Fitting a nanobody to an acidic face of a PepSY-like protein

How do you grip a surface crowded with negative charge? The target, a putative beta-lactamase-inhibitor-like PepSY-like domain-containing protein from Duncaniella dubosii, presents strands rich in aspartate and glutamate, interspersed with aromatic and aliphatic side chains. Carboxylates are costly to pull out of water, so a binder must pair them or leave them wet. Every structure and binding effect here is computed, not measured.

The target sequence: MTGASSYDVLFASGLEIDFDADGNWTDVDAPRGKVLPAGIVPLEIEEQLPDLSTTTGVNEISRDIYGYELELINGQELAFDTTYKFLGFLD

The starting nanobody: EVQLVESGGGLVQPGGSLRLSCAASGGTIPVRRFGWFRQAPGKEREFVAAIKWKGGSTAYADSVKGRFTISADNSKNTAYLQMNSLKPEDTAVYYCAKLFATMVTDWGQGTLVTVSS

Computed backbone of the complex, before any changes:
Amino acid sequence: MTGASSYDVLFASGLEIDFDADGNWTDVDAPRGKVLPAGIVPLEIEEQLPDLSTTTGVNEISRDIYGYELELINGQELAFDTTYKFLGFLD
Amino acid sequence: EVQLVESGGGLVQPGGSLRLSCAASGGTIPVRRFGWFRQAPGKEREFVAAIKWKGGSTAYADSVKGRFTISADNSKNTAYLQMNSLKPEDTAVYYCAKLFATMVTDWGQGTLVTVSS
């Protein structure tokens, strides 16, 4: 109705995955203070994190047609494009 | 492509309040970051406020801190700007925006706010 067609799945672990209408994930959240399970964040992004932040634990990742946004367990937010190029920190 | 439609603008006296709404539609996913910008006559469009709906992190221009509050309703794919203690210098066309990182990916058409006695 609003043009925002999505659904979510909440796992027993507290992990939540949001999907678009086509079944593609758009957002993956771990519980507060927890890191995402291995394999969710693209390796190409994970490999950059030690050079970008003092923490490498990722609590949330989202994606759309422009790229990826990450939130680290320390609250820092980072953006990457669709080719995994770092775009900057978010305020 | 996301369509953004602002509403709630109008004429208000100094010290008054208005609440702007921005309904998003037409995208394949809900808007995760909304922004509000404004443009006074003869001036550049300037940032007002932004919100990430999930987690609720917010940012404000210094000129509006303490007076304006941005919020979002995930279920309606809608953002709001509560504007209190309005001043004549708040007179502007207010634009809703969809953001990715700090980039505006879609603009609304704007809604006029006039603060005048």
């Amino acid at each position: 109705m609003t043009g925002a067609s999505s659904y979510d799945v909440l796992f027993a672990s507290g992990l939540e995955i949001d999907f678009d209408a086509d079944g593609n994930w758009t957002d993956v959240d771990a519980p507060r203070g927890k890191v995402l399970p291995a394999g969710i964040v693209p390796l190409e992004i994970e490999e950059q994190l030690p050079d970008l932040s003092t923490t490498t634990g990722v609590n949330e990742i989202s994606r759309d047609i422009y790229g990826y946004e990450l939130e680290l367990i320390n609250g820092q937010e980072l953006a990457f494009d669709t080719t995994y190029k770092f775009l900057g920190f978010l305020d | 492509e996301v369509q953004l439609v602002e509403s709630g603008g109008g004429l208000v006296q100094p010290g008054g309040s208005l609440r702007l709404s921005c309904a998003a539609s037409g995208g394949t996913i809900p808007v995760r970051r909304f922004g509000w910008f404004r443009q006074a006559p003869g001036k550049e469009r300037e940032f007002v406020a932004a919100i990430k709906w999930k987690g609720g992190s917010t940012a404000y221009a210094d000129s509006v801190k303490g007076r304006f509050t941005i919020s979002a309703d995930n279920s309606k794919n809608t953002a709001y700007l509560q504007m209190n203690s309005l001043k004549p210098e708040d007179t502007a066309v207010y634009y809703c925006a969809k953001l990715f990182a700090t980039m505006v990916t879609d603009w609304g058409q704007g809604t006029l706010v006039t603060v005048s006695s």

Numbering runs sequentially along each chain, without an antibody scheme. Mutations are always in the binder, and each variant is built on and compared with the reference, the best design so far.

Do R32H and K54G impair binding? Yes, predicted binding is impaired. In CDR1, His32 still rests against the target's Ser62 but lacks the arginine's hydrogen bond to it. In CDR2, Gly54 gives up the lysine's salt bridges to the target's Asp18 and Asp27. Both mutations remove positive charge facing an acidic surface, a plausible cost that we cannot divide between them.

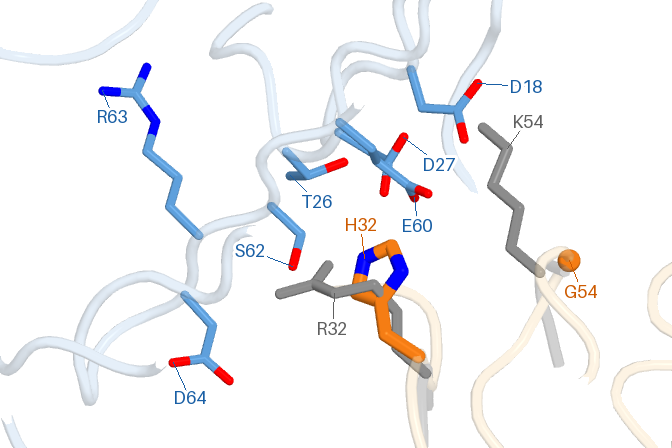
R32H and K54G near the target's Asp18, Asp27 and Ser62, with old side chains gray, new ones orange and target residues blue. Throughout, dashed lines are the polar contacts of just the one model drawn; some don't hold up in repeat predictions, and the text doesn't count them.

Is the I29L, F100L, M103R variant a stronger binder than the reference? No, it is predicted to be far weaker, and cannot be placed reliably. In the reference, Ile29 of CDR1 meets the target's Asp20 and Thr26, while in CDR3 Phe100 lies along target residues Tyr66 to Glu69 and Met103 touches Tyr66. Leucine may be a poor substitute for that flat ring, though any of the mutations could contribute.

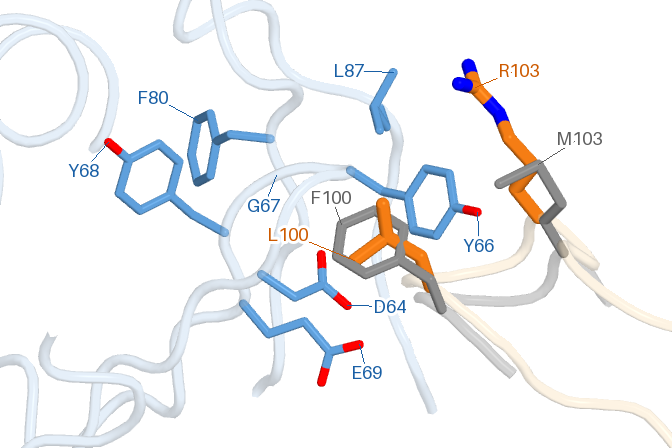
F100L and M103R beside the target's Tyr66, Gly67, Tyr68 and Glu69.

Are A101G and T105M, both in CDR3, an upgrade? No, they are a predicted downgrade. Gly101 keeps the backbone hydrogen bond to the target's Glu69, and Met105 packs against its Tyr66 as threonine did. Elsewhere, the binder's Met103 leaves Tyr66 and its Lys54 loses the target's Asp27. Glycine may loosen the loop, but that is inference.

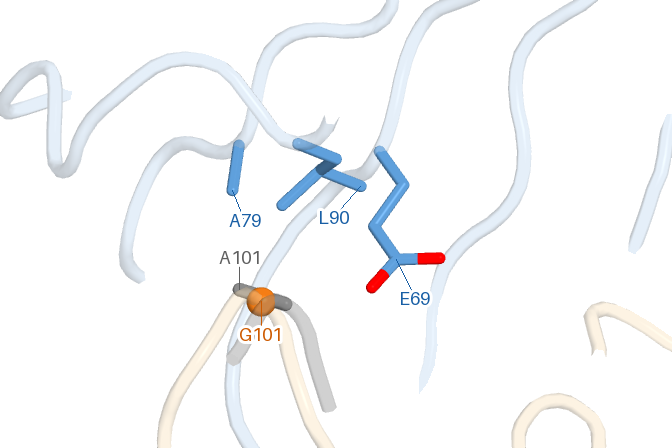
A101G near the target's Glu69, Ala79 and Leu90.

Do G27L, F100R and T105Q impair binding? Yes, severely in the prediction, which finds no dependable pose. Gly27 in CDR1 only grazed the target's Gly3, whereas Phe100 and Thr105 both leaned on its Tyr66. Arginine might seem suited to an acidic target, but here it replaces a ring that fits against backbone and aromatic surface.

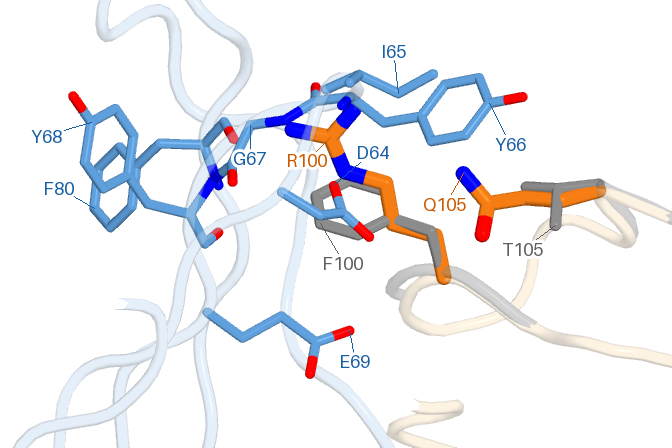
F100R and T105Q, laid onto the earlier pose, near the target's Asp64, Tyr66 and Glu69.

Is the I29S, T105S variant a stronger binder? No, it is computed to be weaker. Ser105 still reaches the target's Tyr66, but Ser29 scarcely meets Asp20 and Thr26, where isoleucine sat snugly. Lost packing at position 29 is a reasonable suspect.

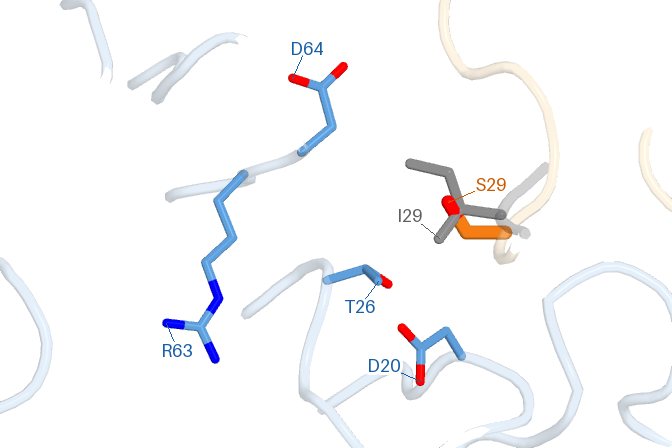
I29S beside the target's Asp20 and Thr26.

Are G27K, I29Q and P30T an upgrade? No, the model makes them a downgrade, with an uncertain pose. Ile29 and Pro30 had supplied CDR1 packing, the proline against the target's Ser6. Replacing both glycine and proline may also alter the loop's shape.

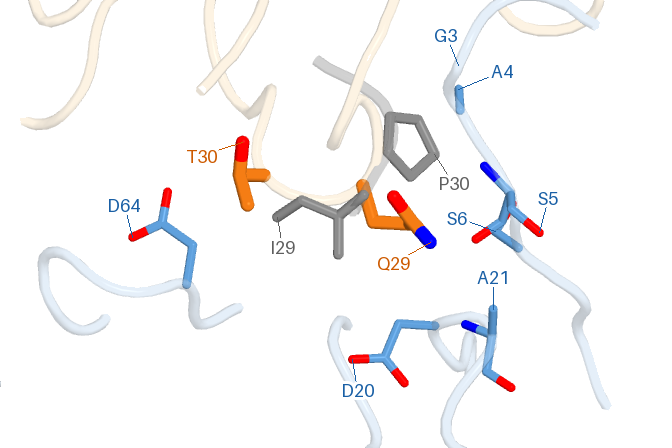
I29Q and P30T, laid onto the earlier pose, near the target's Ser6, Asp20 and Asp64.

Do G26D, I29E and R33L, all in CDR1, impair binding? Yes, predicted binding falls sharply, and no convincing pose remains. Gly26 lay at the interface's edge, Ile29 packed beside the target's Asp20, and Arg33 formed salt bridges with its Glu69 and Glu77. Adding acids while removing a base probably invites repulsion.

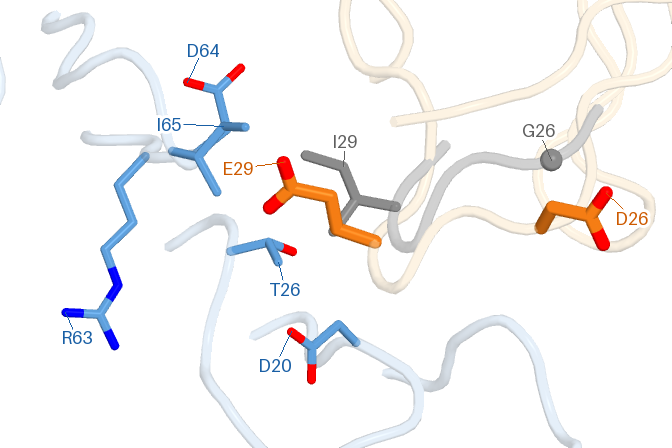
I29E and G26D near the target's Asp20, Thr26 and Asp64.

Is the K52T, S57N, M103L variant a stronger binder? No, it is predicted to be much weaker, again without a settled pose. Lys52 in CDR2 had paired with the target's Glu60, Glu71 and Glu77, a cluster that threonine cannot neutralize. That seems the likeliest loss, although Ser57, which brushed Glu77, and Met103 change too.

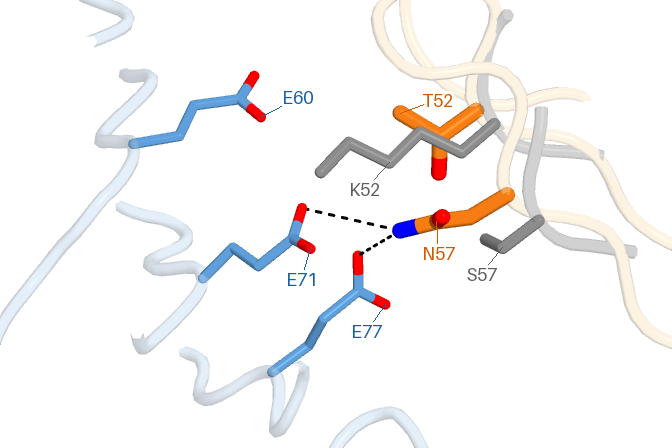
K52T and S57N near the target's Glu60, Glu71 and Glu77.

Is I29Y alone an upgrade? No, it is a sideways move in predicted binding. The ring keeps the target's Thr26, leaves Asp20 and reaches Arg63, Asp64 and Ile65. The binder's Arg33 and Phe100 gain packing, while its Pro30 loses the target's Ser6. More contact need not mean a better design, and the starting nanobody remains the reference.

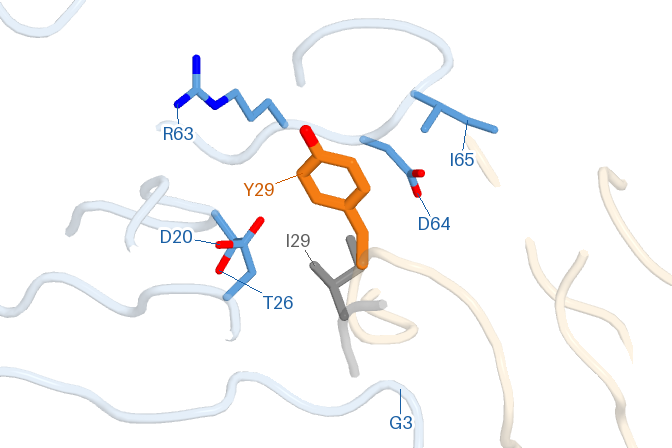
I29Y among the target's Thr26, Arg63, Asp64 and Ile65.

Do A59V and T102N impair binding? No, they improve predicted binding, and this variant becomes the reference. In CDR3, Thr102 only skimmed the target's Leu90; Asn102 packs against it and hydrogen bonds to the backbone of Phe89. An amide suits exposed backbone, whose polar groups need partners. The binder's Ala101 also gains the target's Leu87, while Met103 leaves Tyr66. Val59 in CDR2 merely grazes the target's Asp91, so asparagine is the likelier contributor, though it is not tested alone.

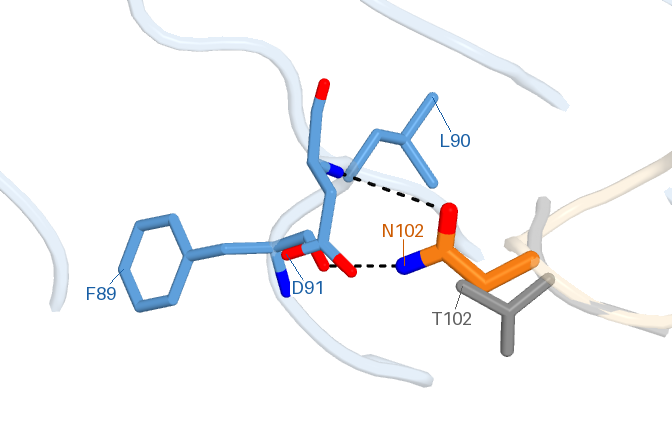
T102N beside the target's Phe89, Leu90 and Asp91.

Is the I29Y, T105V, D106L variant a stronger binder than this new reference? Yes, it is predicted to be stronger, and all three mutations carry forward. Tyr29 adds the target's Arg63 and Ile65 to the isoleucine's Thr26 and Asp64, and Val105 keeps Tyr66. Leu106 in CDR3 makes no lasting contact, but removing aspartate may ease repulsion. The binder's framework Glu1 now packs on Ile65 and hydrogen bonds to Tyr66, despite nearing the like-charged Asp64. Meanwhile its Arg32 loses the target's Asp18 and Thr26, and its Lys52 loses Glu60. Since tyrosine alone was neutral earlier, the credit stays with the combination.

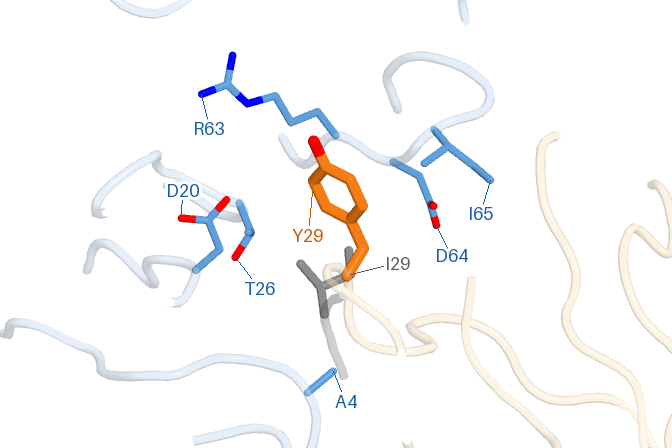
I29Y near the target's Thr26, Arg63, Asp64 and Ile65.

Are Y29R and F100L an upgrade? No, they are a steep predicted downgrade, leaving no trustworthy pose. Together the rings had covered the target from Arg63 to Glu69. Every variant that replaces Phe100 has fared much worse, which suggests that its ring matters, though other mutations always accompany the change.

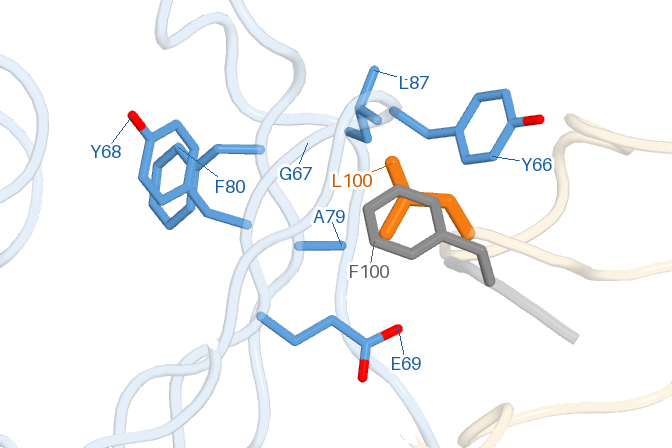
F100L near the target's Tyr66, Gly67, Tyr68 and Glu69.

Does R33H impair binding? No; predicted binding is left about intact, and the reference stands. Yet His33 loses the arginine's salt bridges to the target's Glu69 and Glu77 and its packing on Leu90, and the binder's Asn102 loses its backbone hydrogen bond. The contacts do not explain this tolerance. Perhaps those bonds barely repay the cost of shedding water.

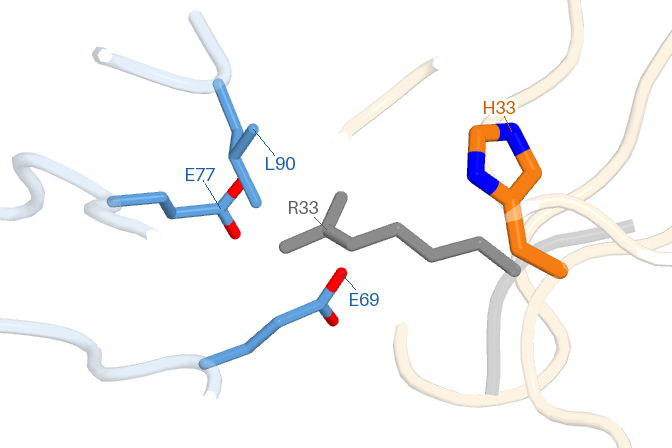
R33H near the target's Glu69, Glu77 and Leu90.

Is the P30I, R33D, A101R variant a stronger binder? No, it is computed to be far weaker, and its placement is unresolved. Pro30 had rested on the target's Thr2 and Ala4. Since histidine is tolerated at 33, lost salt bridges alone are an unlikely cause. Aspartate there may repel the target's Glu69 and Glu77, or arginine may crowd the spot where Ala101 met its Leu87.

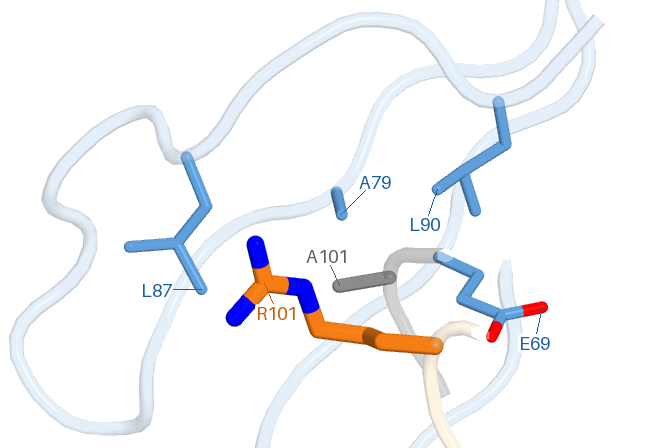
A101R near the target's Glu69, Ala79, Leu87 and Leu90.

Is W53T an upgrade? Yes, it is a predicted upgrade and becomes the reference. Trp53 in CDR2 hardly reached the target's Asp27, and Thr53 has no stable contact, but the neighboring Lys52 gains a salt bridge to the target's Glu71. Removing idle bulk may let the loop settle closer to the acids.

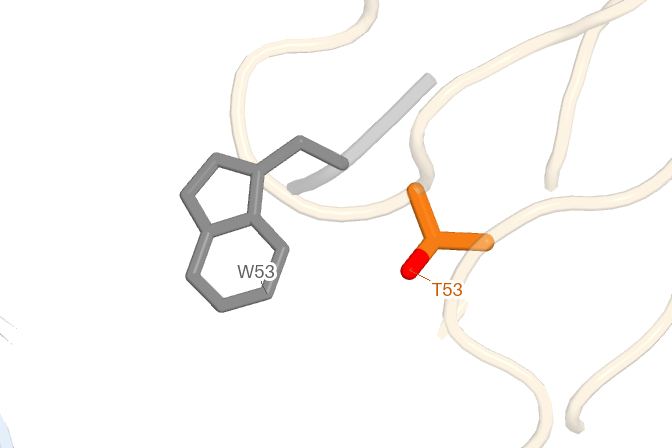
W53T, with the old binder laid onto the new pose and no target residue close enough to draw.

Do G27L and Y29F impair binding? Yes, predicted binding is greatly impaired. Phe29 keeps the target's Asp64 and Ile65 but loses Thr26 and Arg63. The binder's Glu1 loses its contacts, and new packing by its Lys98 and Phe100 does not compensate. Leu27, like the glycine, has no regular partner. The missing hydroxyl may matter, or the loop may need glycine's flexibility.

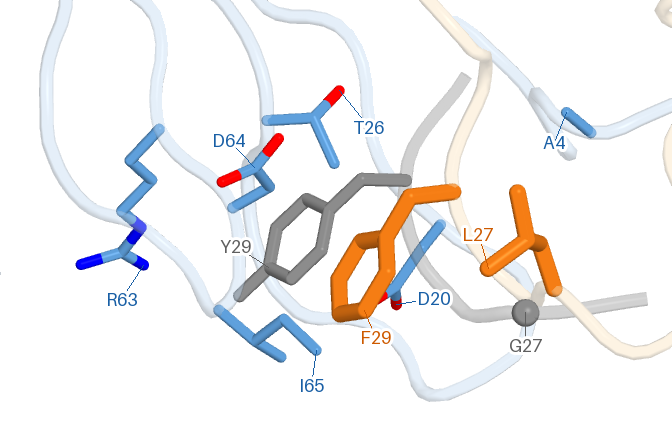
Y29F and G27L near the target's Thr26, Arg63, Asp64 and Ile65.

The best design overall is therefore the W53T variant, which also carries I29Y, A59V, T102N, T105V and D106L. It has a confidently modelled interface and is predicted to bind far better than the start.

Its sequence: EVQLVESGGGLVQPGGSLRLSCAASGGTYPVRRFGWFRQAPGKEREFVAAIKTKGGSTVYADSVKGRFTISADNSKNTAYLQMNSLKPEDTAVYYCAKLFANMVVLWGQGTLVTVSS

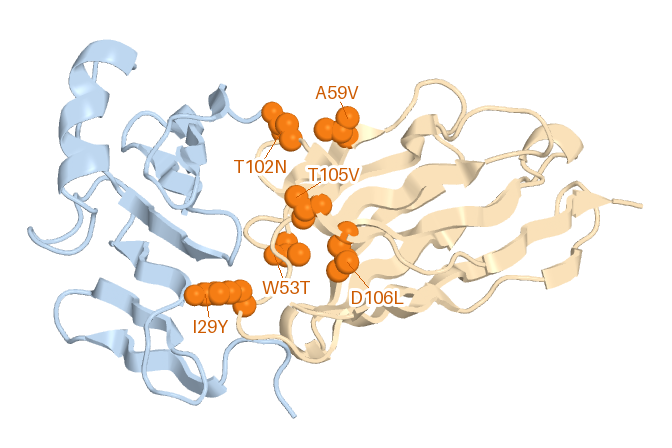
The final complex, with the target pale blue, the binder pale orange and side chains that differ from the start as orange spheres.

So what does this target want? The predictions favor positive side chains facing its carboxylates: in the final design, the binder's Lys52 meets Glu71 and Glu77, Lys54 meets Asp29 and Glu60, Arg32 meets Asp27 and Asp64, and Lys98 also meets Asp64. Position 33 accepts histidine as well as arginine.

They also favor rings along the target's Arg63 to Glu69 stretch, namely the binder's Phe100 and, in the right company, Tyr29, with Val105 against the target's Tyr66. Around them, the preference is for a small Ala101 bonding through its backbone, an amide at 102 facing the target's Phe89 backbone, threonine over tryptophan at 53, and an uncharged residue at 106.

What they disfavor, on evidence from combined mutations, is adding acids to CDR1, replacing Gly27 or Pro30, removing the CDR2 lysines, and trading the interface rings for leucine or arginine.